The target is a DUF2620 domain-containing protein from Bacteria, and the sequence used here may be one domain of it: MRVAIGGMKKPEMEAAIKRADSTIETVITTDIGAVPMLESGEVDYYFGACESGGGAAISILIGMIGYGKCCTVAKNGGQVNPEVIQKFIKDGKIVFGMAHDSIEKAVPVLVEALINAQ
The starting binder is a nanobody, numbered sequentially from its first residue: EVQLVESGGGLVQAGGSLRLSCAASGFTLSLPIVTWYRQAPGKEREWVAAITSGGRTYYADSVKGRFTISRDNSKNTVYLQMNSLKPEDTAVYYCNVYDDSPYEDSRDYWGQGTQVTVSS

Here is the predicted structure of the unmutated complex.
Amino acid sequence: MRVAIGGMKKPEMEAAIKRADSTIETVITTDIGAVPMLESGEVDYYFGACESGGGAAISILIGMIGYGKCCTVAKNGGQVNPEVIQKFIKDGKIVFGMAHDSIEKAVPVLVEALINAQ
Amino acid sequence: EVQLVESGGGLVQAGGSLRLSCAASGFTLSLPIVTWYRQAPGKEREWVAAITSGGRTYYADSVKGRFTISRDNSKNTVYLQMNSLKPEDTAVYYCNVYDDSPYEDSRDYWGQGTQVTVSS
């Protein structure tokens, strides 16, 4: 599994992914830079953090890749719901946005759900 | 300090038009990616349209052909022209400025929103 990382707090995002599963390969990039990587299959998923989890980190990916492949998994102060994340993955979501203060809570749940769906 | 102010919302009958503005202050250069979102009561925030710094535009399927996003860099302002409005377009509309750069602090700013109400 390979994950492109964009948005805010990229080193923290990478560390959280590696703590969840050390075998996951990560590529630090940007929202625009991730598009060709996702389209070619060079990476499987994109994780991006923004200020509130309101969607800013994934906005251009929605435009360039499609609304049906993008979602937000955590907002500021919000709960991380494993069942919602599992449904997103089942529905074909590959672009995951989150609030930057939710990285530590959201990433373990998201990574576990992605592994289990393999 | 960066501030975003939406304006141009209001009450309009179905089939009418409104033009929303997102005016930015505190930037010294052209706006990066600007996105319009909307949120109806009891619903999740919905992506509507985006415009890049280079002027490329993207639209949600639900608004294609009815809404046009544009920018005026001399005024640091982005517009959303909304035509053929429907009651389902009723929402608070927010603008967002976002720039993901490996070399600079990320820029992620939101306005306070402007209400659009479309009556049948």
């Amino acid at each position: 599994m390979r994950v492109a990382i964009g948005g805010m707090k990229k080193p923290e995002m990478e560390a959280a992914i590696k703590r969840a599963d050390s075998t996951i390969e990560t590529v630090i990039t940007t929202d625009i830079g991730a598009v060709p990587m996702l389209e070619s299959g060079e990476v499987d998923y994109y994780f991006g953090a923004c200020e509130s989890g309101g969607g800013a980190a994934i906005s251009i990916l929605i435009g360039m890749i499609g609304y049906g492949k993008c979602c937000t998994v955590a907002k500021n102060g919000g709960q991380v719901n494993p069942e919602v994340i599992q449904k997103f993955i089942k529905d074909g979501k590959i672009v995951f946005g989150m609030a930057h203060d939710s990285i530590e809570k959201a990433v373990p749940v998201l990574v576990e759900a992605l592994i289990n769906a393999q | 300090e960066v501030q975003l102010v939406e304006s141009g919302g209001g009450l309009v009958q179905a089939g009418g038009s409104l033009r929303l503005s997102c005016a930015a202050s505190g930037f010294t250069l052209s706006l990066p990616i600007v996105t319009w979102y909307r949120q109806a009561p009891g619903k999740e925030r919905e992506w509507v349209a985006a415009i890049t710094s280079g002027g490329r535009t993207y639209y949600a399927d639900s608004v294609k052909g009815r809404f046009t996003i544009s920018r005026d860099n001399s005024k640091n302002t982005v517009y959303l022209q909304m035509n053929s409005l429907k009651p389902e377009d009723t929402a608070v509309y927010y603008c967002n400025v976002y720039d993901d750069s490996p070399y600079e602090d990320s820029r992620d700013y939101w306005g306070q929103g402007t209400q659009v109400t479309v009556s049948s």
Every structure described here is a computed model, and every verdict on binding is a prediction drawn from how that modelled interface is judged, not a laboratory measurement.

The first candidate carries two mutations, I33S in CDR1 and E104R in CDR3. In this model, I33S and E104R appear to leave the binder far better at binding the target, so both are carried forward. In the starting binder, I33 rests against the target's I32 and I60; S33 makes only slight contact with them. Residue 104 has no steady partner on the target either before or after. Around S59 of the target, the binder's T35 and W47 each lose a hydrogen bond to its side chain, while Y37 gains one and sits against it. Giving up nonpolar contact would not normally be expected to help, so the contacts do not explain the size of this gain, and the two mutations cannot be separated.

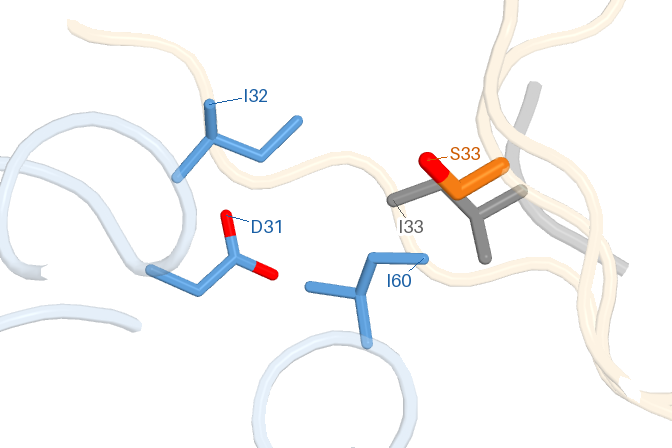
Close-up of I33S, with the old side chain in gray, the new one in orange and target residues D31, I32 and I60 in blue. These views use one predicted model apiece and draw its polar contacts as dashes; the text counts only contacts that most of the models share.

The next candidate combines Y58W in CDR2 with N96R in CDR3. As a result of Y58W and N96R, predicted affinity decreases sharply, and the incumbent stays. In the incumbent, Y58 lies against I60, G63 and M64 of the target, and N96 against A56. The model finds no dependable placement for the double mutant, so its new contacts cannot be read. One plausible problem is R96, which would bring a long, charged side chain to a spot beside a small, nonpolar alanine. Whether W58 adds to the loss is unknown.

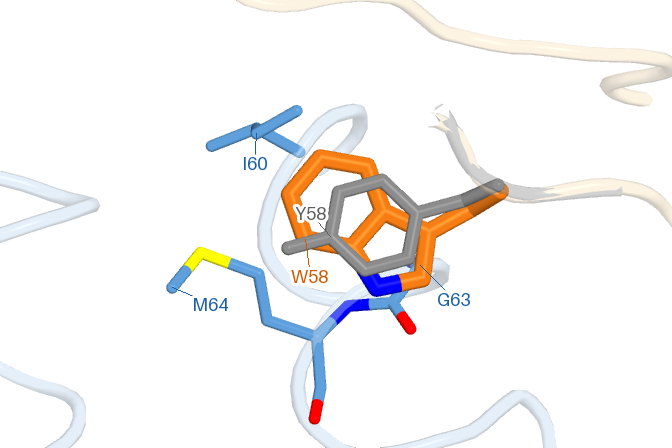
Close-up of Y58W laid onto the earlier design's pose, with target residues I60, G63 and M64.

The third candidate pairs N96L with S101Q, both in CDR3. Introducing N96L and S101Q into the binder increases its predicted affinity for the target, and the pair joins the incumbent. Residue 96 stays against the target's A56, but now offers a nonpolar side chain in place of a polar one, which probably suits alanine better. Residue 101 keeps its backbone hydrogen bond to K10, so the swap to glutamine leaves that link intact. Nearby, the binder's R107 gains a salt bridge with E51, and D108 reaches C50 while its charge sits close to the like charge of E51. Y98 loses its contact with D31. The gain belongs to the pair, since neither mutation is tested alone.

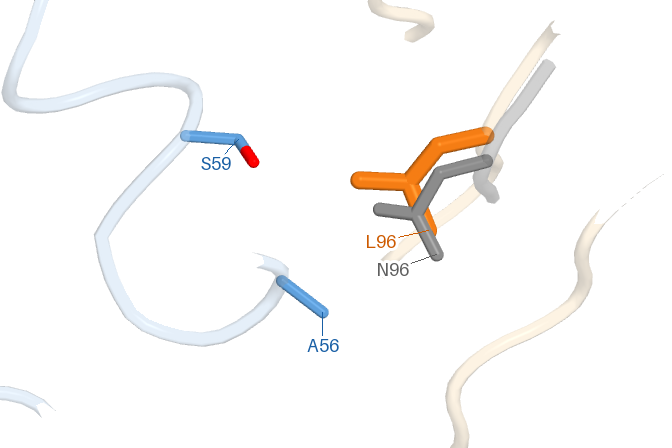
Close-up of N96L, with target residues A56 and S59.

Two more CDR3 positions change in the following candidate: Y98I and D108E. It is through Y98I and D108E that the binder is modified, and its predicted affinity falls; the incumbent is kept. Y98 had a side-chain hydrogen bond to the backbone of the target's A49 and lay against C50, A56 and A57. I98 keeps only A56. E108 still uses its side chain to hydrogen-bond the backbone of E51, but residue 108 loses its own backbone hydrogen bond to E51 and its contact with C50. R107 also loses its salt bridge with E51, while S106 gains hydrogen bonds to G7 and M8. The loss may come from residue 98, where isoleucine has no hydroxyl to replace tyrosine's hydrogen bond, but this candidate alone cannot settle that.

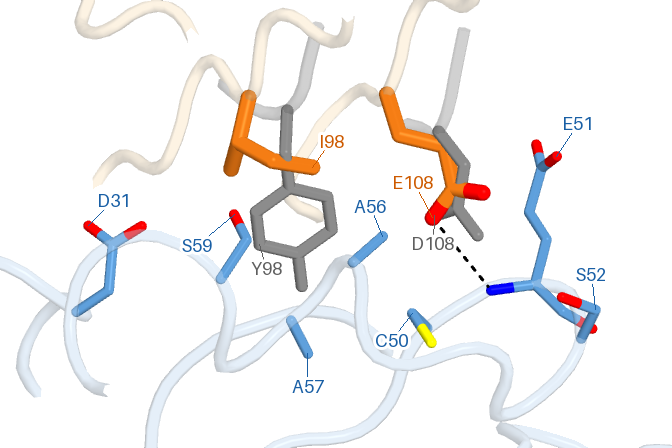
Close-up of Y98I and D108E, with target residues D31, C50, E51, S52, A56, A57 and S59.

Another CDR3 pair follows, L96F and D108V. Given L96F and D108V, the model would expect binding that is severely diminished, and neither mutation is retained. In the incumbent, L96 rests on the target's A56, while D108 touches C50, E51 and A56 and hydrogen-bonds E51 through both its side chain and its backbone. No trustworthy arrangement emerges for the mutant. Valine's side chain cannot form hydrogen bonds, so losing the side-chain link to E51 is a likely contributor. The larger ring at 96 may or may not add to the damage.

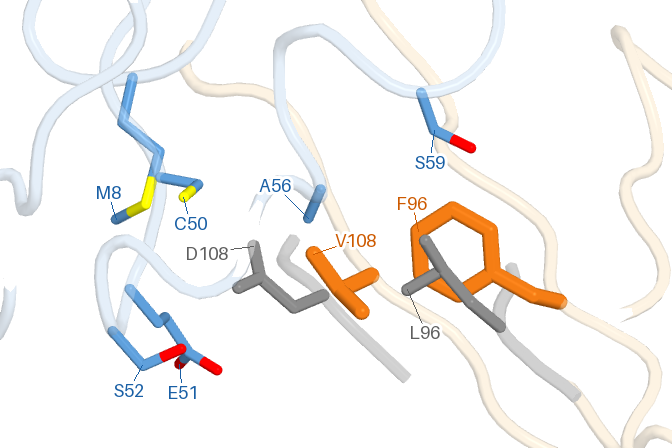
Close-up of L96F and D108V, with target residues M8, C50, E51, S52, A56 and S59.

The sixth candidate changes CDR1 and CDR3 together. Mutant S33D and D100T; predicted target binding strongly diminished, with the incumbent unchanged. S33 sits against the target's I60. D100 has a much fuller role: a salt bridge with K10, side-chain hydrogen bonds to the backbones of G7 and D31, and contact with T30 and D31, despite the like charge of D31 close by. The mutant's pose is too uncertain to show what replaces these. Threonine has no charge with which to hold K10, which probably hurts, though D33's share remains open.

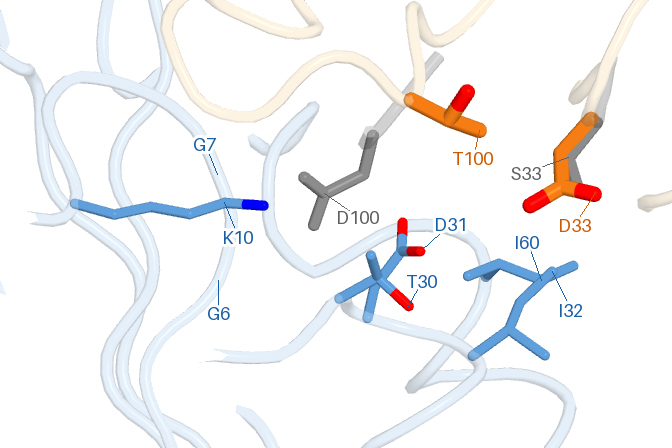
Close-up of S33D and D100T laid onto the earlier design's pose, with target residues G6, G7, K10, T30, D31, I32 and I60.

Next come S106Q and D108T, again in CDR3. In this model, S106Q and D108T appear to leave the binder far worse at binding the target, so the incumbent remains. S106 had a side-chain hydrogen bond to the backbone of the target's G7; Q106 touches G7 and M8 without that bond. The change at 108 is starker, as T108 retains only a faint contact with A56 and every link to E51 is gone. Elsewhere Y98 moves from C50 towards D31, D100 loses its packing against D31, and Y37 loses its hydrogen bond to S59. The missing links to E51 are the likeliest cause, but Q106 is not ruled out.

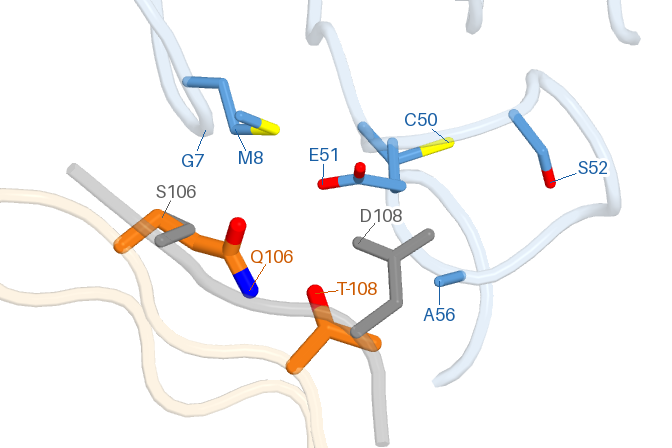
Close-up of S106Q and D108T, with target residues G7, M8, C50, E51, S52 and A56.

The next candidate brings D100Y and S106N into the same loop. As a result of D100Y and S106N, predicted affinity decreases greatly, and both are set aside. D100 starts with its salt bridge to the target's K10 and its hydrogen bonds to the backbones of G7 and D31, and S106 with its own hydrogen bond to the backbone of G7. The model offers no reliable pose for the mutant. Tyrosine is bulky and uncharged, so it cannot replace the salt bridge, a probable reason for the drop. N106 cannot be judged separately.

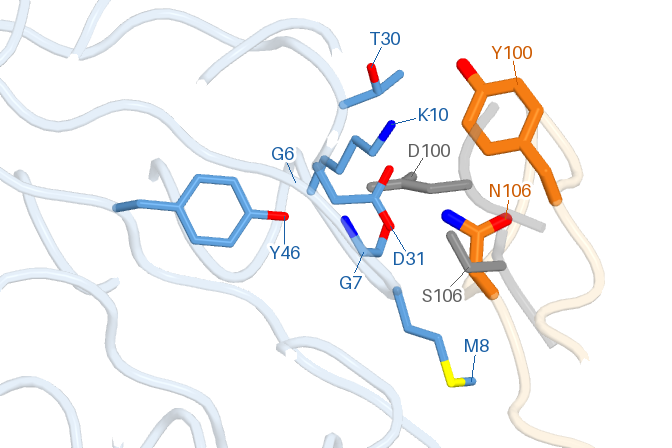
Close-up of D100Y and S106N laid onto the earlier design's pose, with target residues G6, G7, M8, K10, T30, D31 and Y46.

A further candidate combines D100W with P102V. Introducing D100W and P102V into the binder greatly decreases its predicted affinity for the target, leaving the incumbent in place. P102 lies against the target's T30, next to the region that D100 engages through K10, G7 and D31. Once more the modelled placement is too unsure for its contacts to be trusted. Tryptophan, like tyrosine, is large and lacks the negative charge that pairs with K10, which plausibly accounts for some of the loss. The effect of V102 stays hidden behind it.

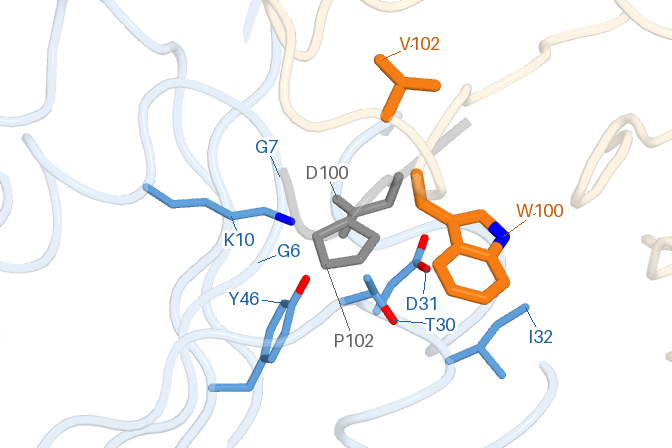
Close-up of D100W and P102V laid onto the earlier design's pose, with target residues G6, G7, K10, T30, D31, I32 and Y46.

Here a single CDR2 mutation is made, Y58F. It is through Y58F that the binder is modified, and its predicted affinity holds roughly steady; the incumbent is not replaced. Both tyrosine and phenylalanine lie against I60, G63 and M64 of the target. The ring therefore keeps the same neighbours, and the hydroxyl that is removed had no hydrogen bond to the target in the model. That probably explains why so little changes.

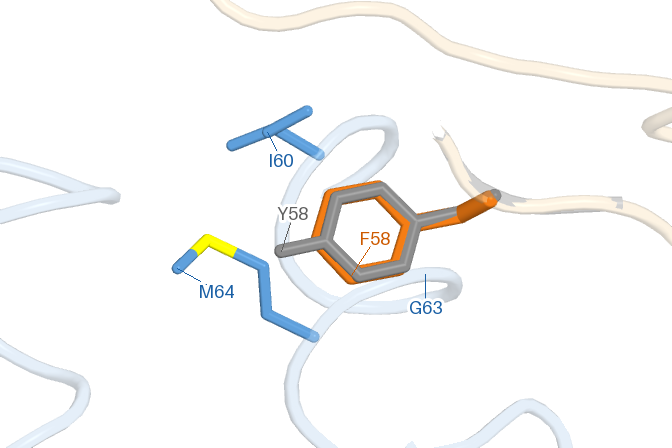
Close-up of Y58F, with target residues I60, G63 and M64.

CDR3 is changed again with L96V and D105M. Given L96V and D105M, the model would expect binding that is far diminished, and the incumbent stands. V96 makes only marginal contact with the target's A56, where L96 rested firmly. D105 had a side-chain hydrogen bond to the backbone of K9, and M105 finds no steady partner. D108 also loses C50, while Y37 gains contact with G55 and W110 with G54. A smaller side chain at 96 and a nonpolar one at 105 each remove something useful, and the loss cannot be divided between them.

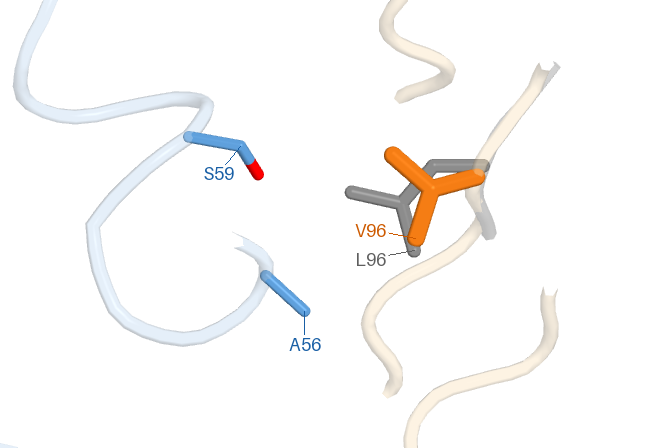
Close-up of L96V, with target residues A56 and S59.

The twelfth candidate alters two central CDR3 residues. Mutant Y98V and D100R; predicted target binding diminished, and the incumbent holds its place. V98 keeps A56 but loses tyrosine's contacts with C50 and A57 and its hydrogen bond to the backbone of A49. R100 touches the target's T30, D31 and I32 and forms a salt bridge with D31, yet the salt bridge with K10 and the hydrogen bonds to the backbones of G7 and D31 disappear. Arginine shares K10's positive charge, so trading one salt bridge for another is probably not a full repayment. V98 may also contribute.

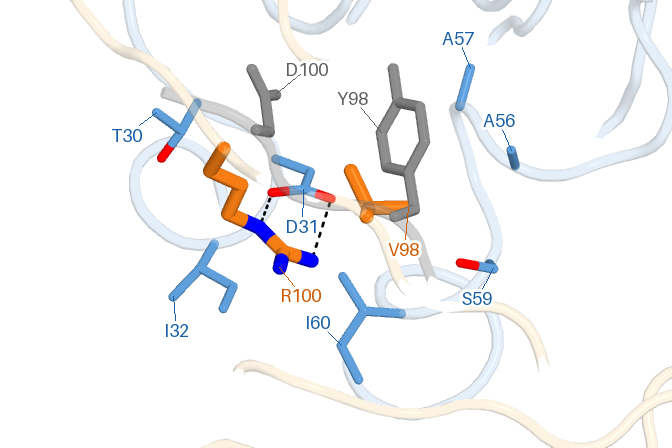
Close-up of Y98V and D100R, with target residues T30, D31, I32, A56, A57, S59 and I60.

S33D returns in the next candidate, this time with P102R. In this model, S33D and P102R appear to leave the binder far worse at binding the target, and neither is carried forward. S33 neighbours the target's I60, and P102 neighbours T30. The mutant has no pose firm enough to interpret. Placing a negative charge beside nonpolar I60 is a plausible cost, but the arginine at 102 could be equally responsible.

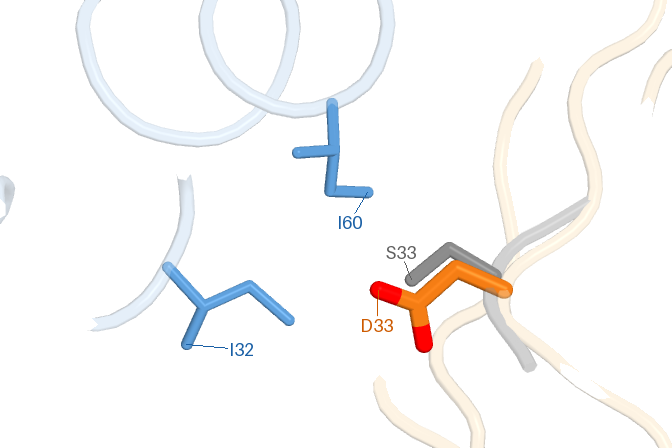
Close-up of S33D laid onto the earlier design's pose, with target residues I32 and I60.

Now D108V is tested alone. As a result of D108V, predicted affinity decreases sharply, and the incumbent is retained. V108 still touches the target's A56 but loses C50, E51 and both kinds of hydrogen bond to E51. Y98 shifts to D31, giving up C50 and its hydrogen bond to the backbone of A49; D100 loses its packing against D31, and S106 gains a backbone-to-backbone hydrogen bond with G7. With no other mutation present, the loss belongs to D108V, probably because a nonpolar side chain cannot hydrogen-bond the backbone of E51.

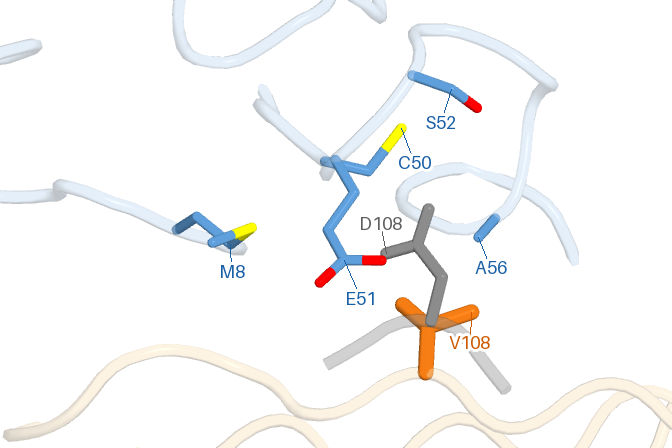
Close-up of D108V, with target residues M8, C50, E51, S52 and A56.

S106E is also made alone. Introducing S106E into the binder leaves its predicted affinity for the target about unchanged, so the incumbent continues. S106's contact with the target's G7, including a hydrogen bond to its backbone, gives way to a slight touch on M8. Y98 also loses C50, A57 and its hydrogen bond to the backbone of A49. These losses would suggest a weaker binder, and the contacts do not show what offsets them.

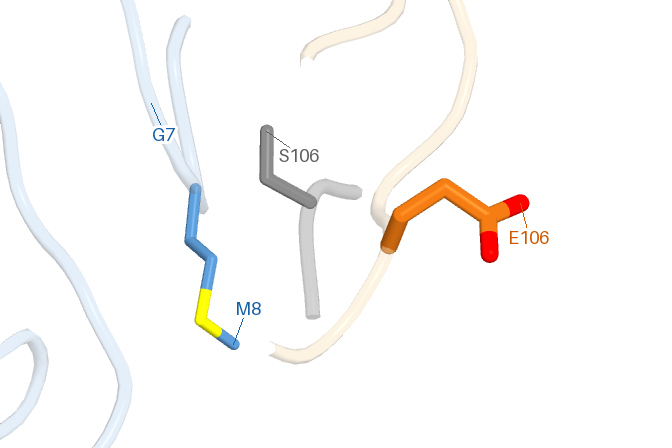
Close-up of S106E, with target residues G7 and M8.

Position 108 is revisited with D108N. It is through D108N that the binder is modified, and its predicted affinity falls; the incumbent is kept. Asparagine is close to aspartate in size but has no charge, and in this model it keeps A56 while losing C50, E51 and the hydrogen bonds to E51. S106 gains hydrogen bonds to the backbones of G7 and M8, and Y98 trades C50 and A49 for D31. The lost connection to E51 is again the likely reason.

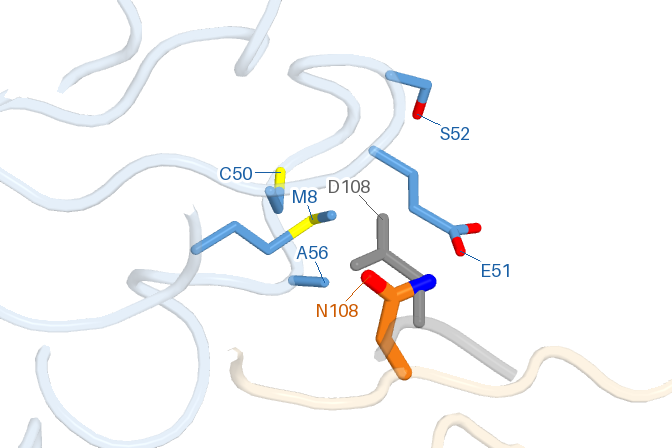
Close-up of D108N, with target residues M8, C50, E51, S52 and A56.

The same position now receives D108E without a partner. Given D108E, the model would expect binding that is improved, and this mutation enters the incumbent. E108 keeps the side-chain hydrogen bond to the backbone of E51 and its contact with E51 and A56, though it gives up C50 and its own backbone hydrogen bond. Y98 gains D31 but loses C50 and its link to A49, Y37 loses its hydrogen bond to S59, and S106 gains a backbone-to-backbone hydrogen bond with G7. Glutamate retains aspartate's charge on a longer side chain, which may suit this site, although the contacts alone do not make the gain obvious. Because D108E with Y98I was predicted to be worse, the isoleucine appears to have been the costly part of that pair.

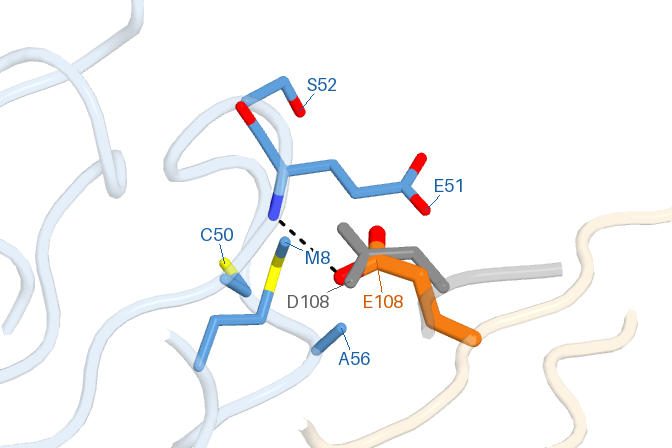
Close-up of D108E, with target residues M8, C50, E51, S52 and A56.

D100G then tests position 100 by itself. Mutant D100G; predicted target binding strongly diminished, with no change to the incumbent. G100 only grazes the target's T30 and D31, and the salt bridge with K10 and the side-chain hydrogen bonds to the backbones of G7 and D31 are gone. New hydrogen bonds from Y37 to S59, from R104's backbone to K10 and from S106 to the backbone of G7 do not make up for this. Glycine has no side chain to do aspartate's work, the probable cause of the drop.

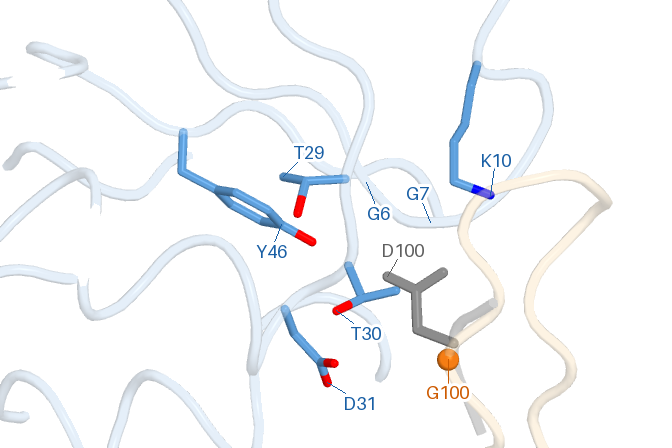
Close-up of D100G, with target residues G6, G7, K10, T29, T30, D31 and Y46.

The last candidate joins Y58F in CDR2 to Y98V in CDR3. In this model, Y58F and Y98V appear to leave the binder about no better or worse at binding the target, so the incumbent remains. F58 keeps Y58's contacts with G63 and M64. V98 stays on A56 but loses D31 and A57, while D100 gains packing against D31. Y37 exchanges its hydrogen bond to the backbone of G55 for one to S59, and W47 loses its packing against S59. These rearrangements may balance out, but the pair does not show how much each mutation costs or gives.

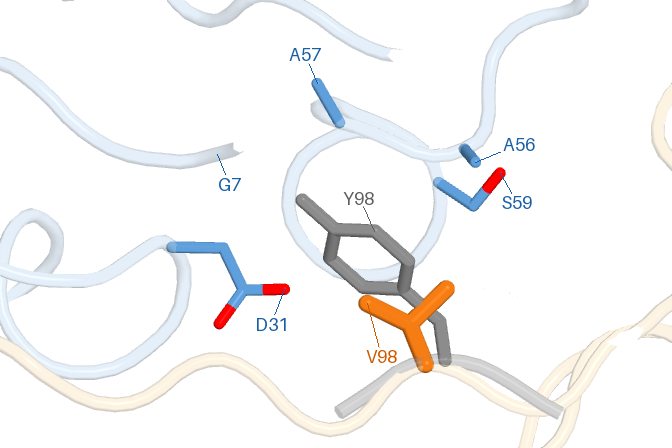
Close-up of Y98V, with target residues G7, D31, A56, A57 and S59.

The best design overall is therefore the incumbent that carries I33S, N96L, S101Q, E104R and D108E, predicted to bind far better than the starting binder: EVQLVESGGGLVQAGGSLRLSCAASGFTLSLPSVTWYRQAPGKEREWVAAITSGGRTYYADSVKGRFTISRDNSKNTVYLQMNSLKPEDTAVYYCLVYDDQPYRDSREYWGQGTQVTVSS

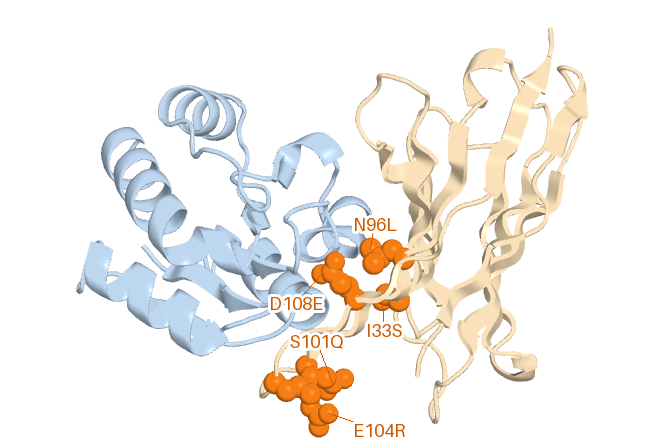
The whole final complex, with the target in pale blue, the binder in pale orange and the side chains that differ from the start shown as orange spheres.

For this target, the predictions favor a CDR3 with acidic side chains at two positions. At 100, aspartate pairs with the target's K10 and hydrogen-bonds the backbones of G7 and D31. Glycine alone is costly there, and threonine, tyrosine, tryptophan and arginine all appear in losing pairs. At 108, glutamate is favored over aspartate, holding the backbone of E51; asparagine and valine lose when tested alone, and threonine loses in a pair.

Between them, position 96 seems to want a mid-sized nonpolar side chain against A56. Leucine arrives in a winning pair, while arginine, phenylalanine and valine fall in losing ones, so the preference is likely but not isolated. Tyrosine at 98 is worth keeping by default: isoleucine looks harmful, although valine is tolerated alongside Y58F. At 58, an aromatic ring against G63 and M64 is what matters, and phenylalanine serves about as well as tyrosine; tryptophan is doubtful, having failed only in company.

The predictions also favor serine at 33 near I60, though its benefit is tied to E104R, and they advise against aspartate there, which loses in both pairs that include it. P102 against T30 and D105 at the backbone of K9 are safest left alone, since their replacements lose only in combination and remain unresolved. Position 106 is more forgiving, at least of glutamate. Above all, avoid removing the acidic side chains at 100 and 108, where single mutations give the clearest predicted losses.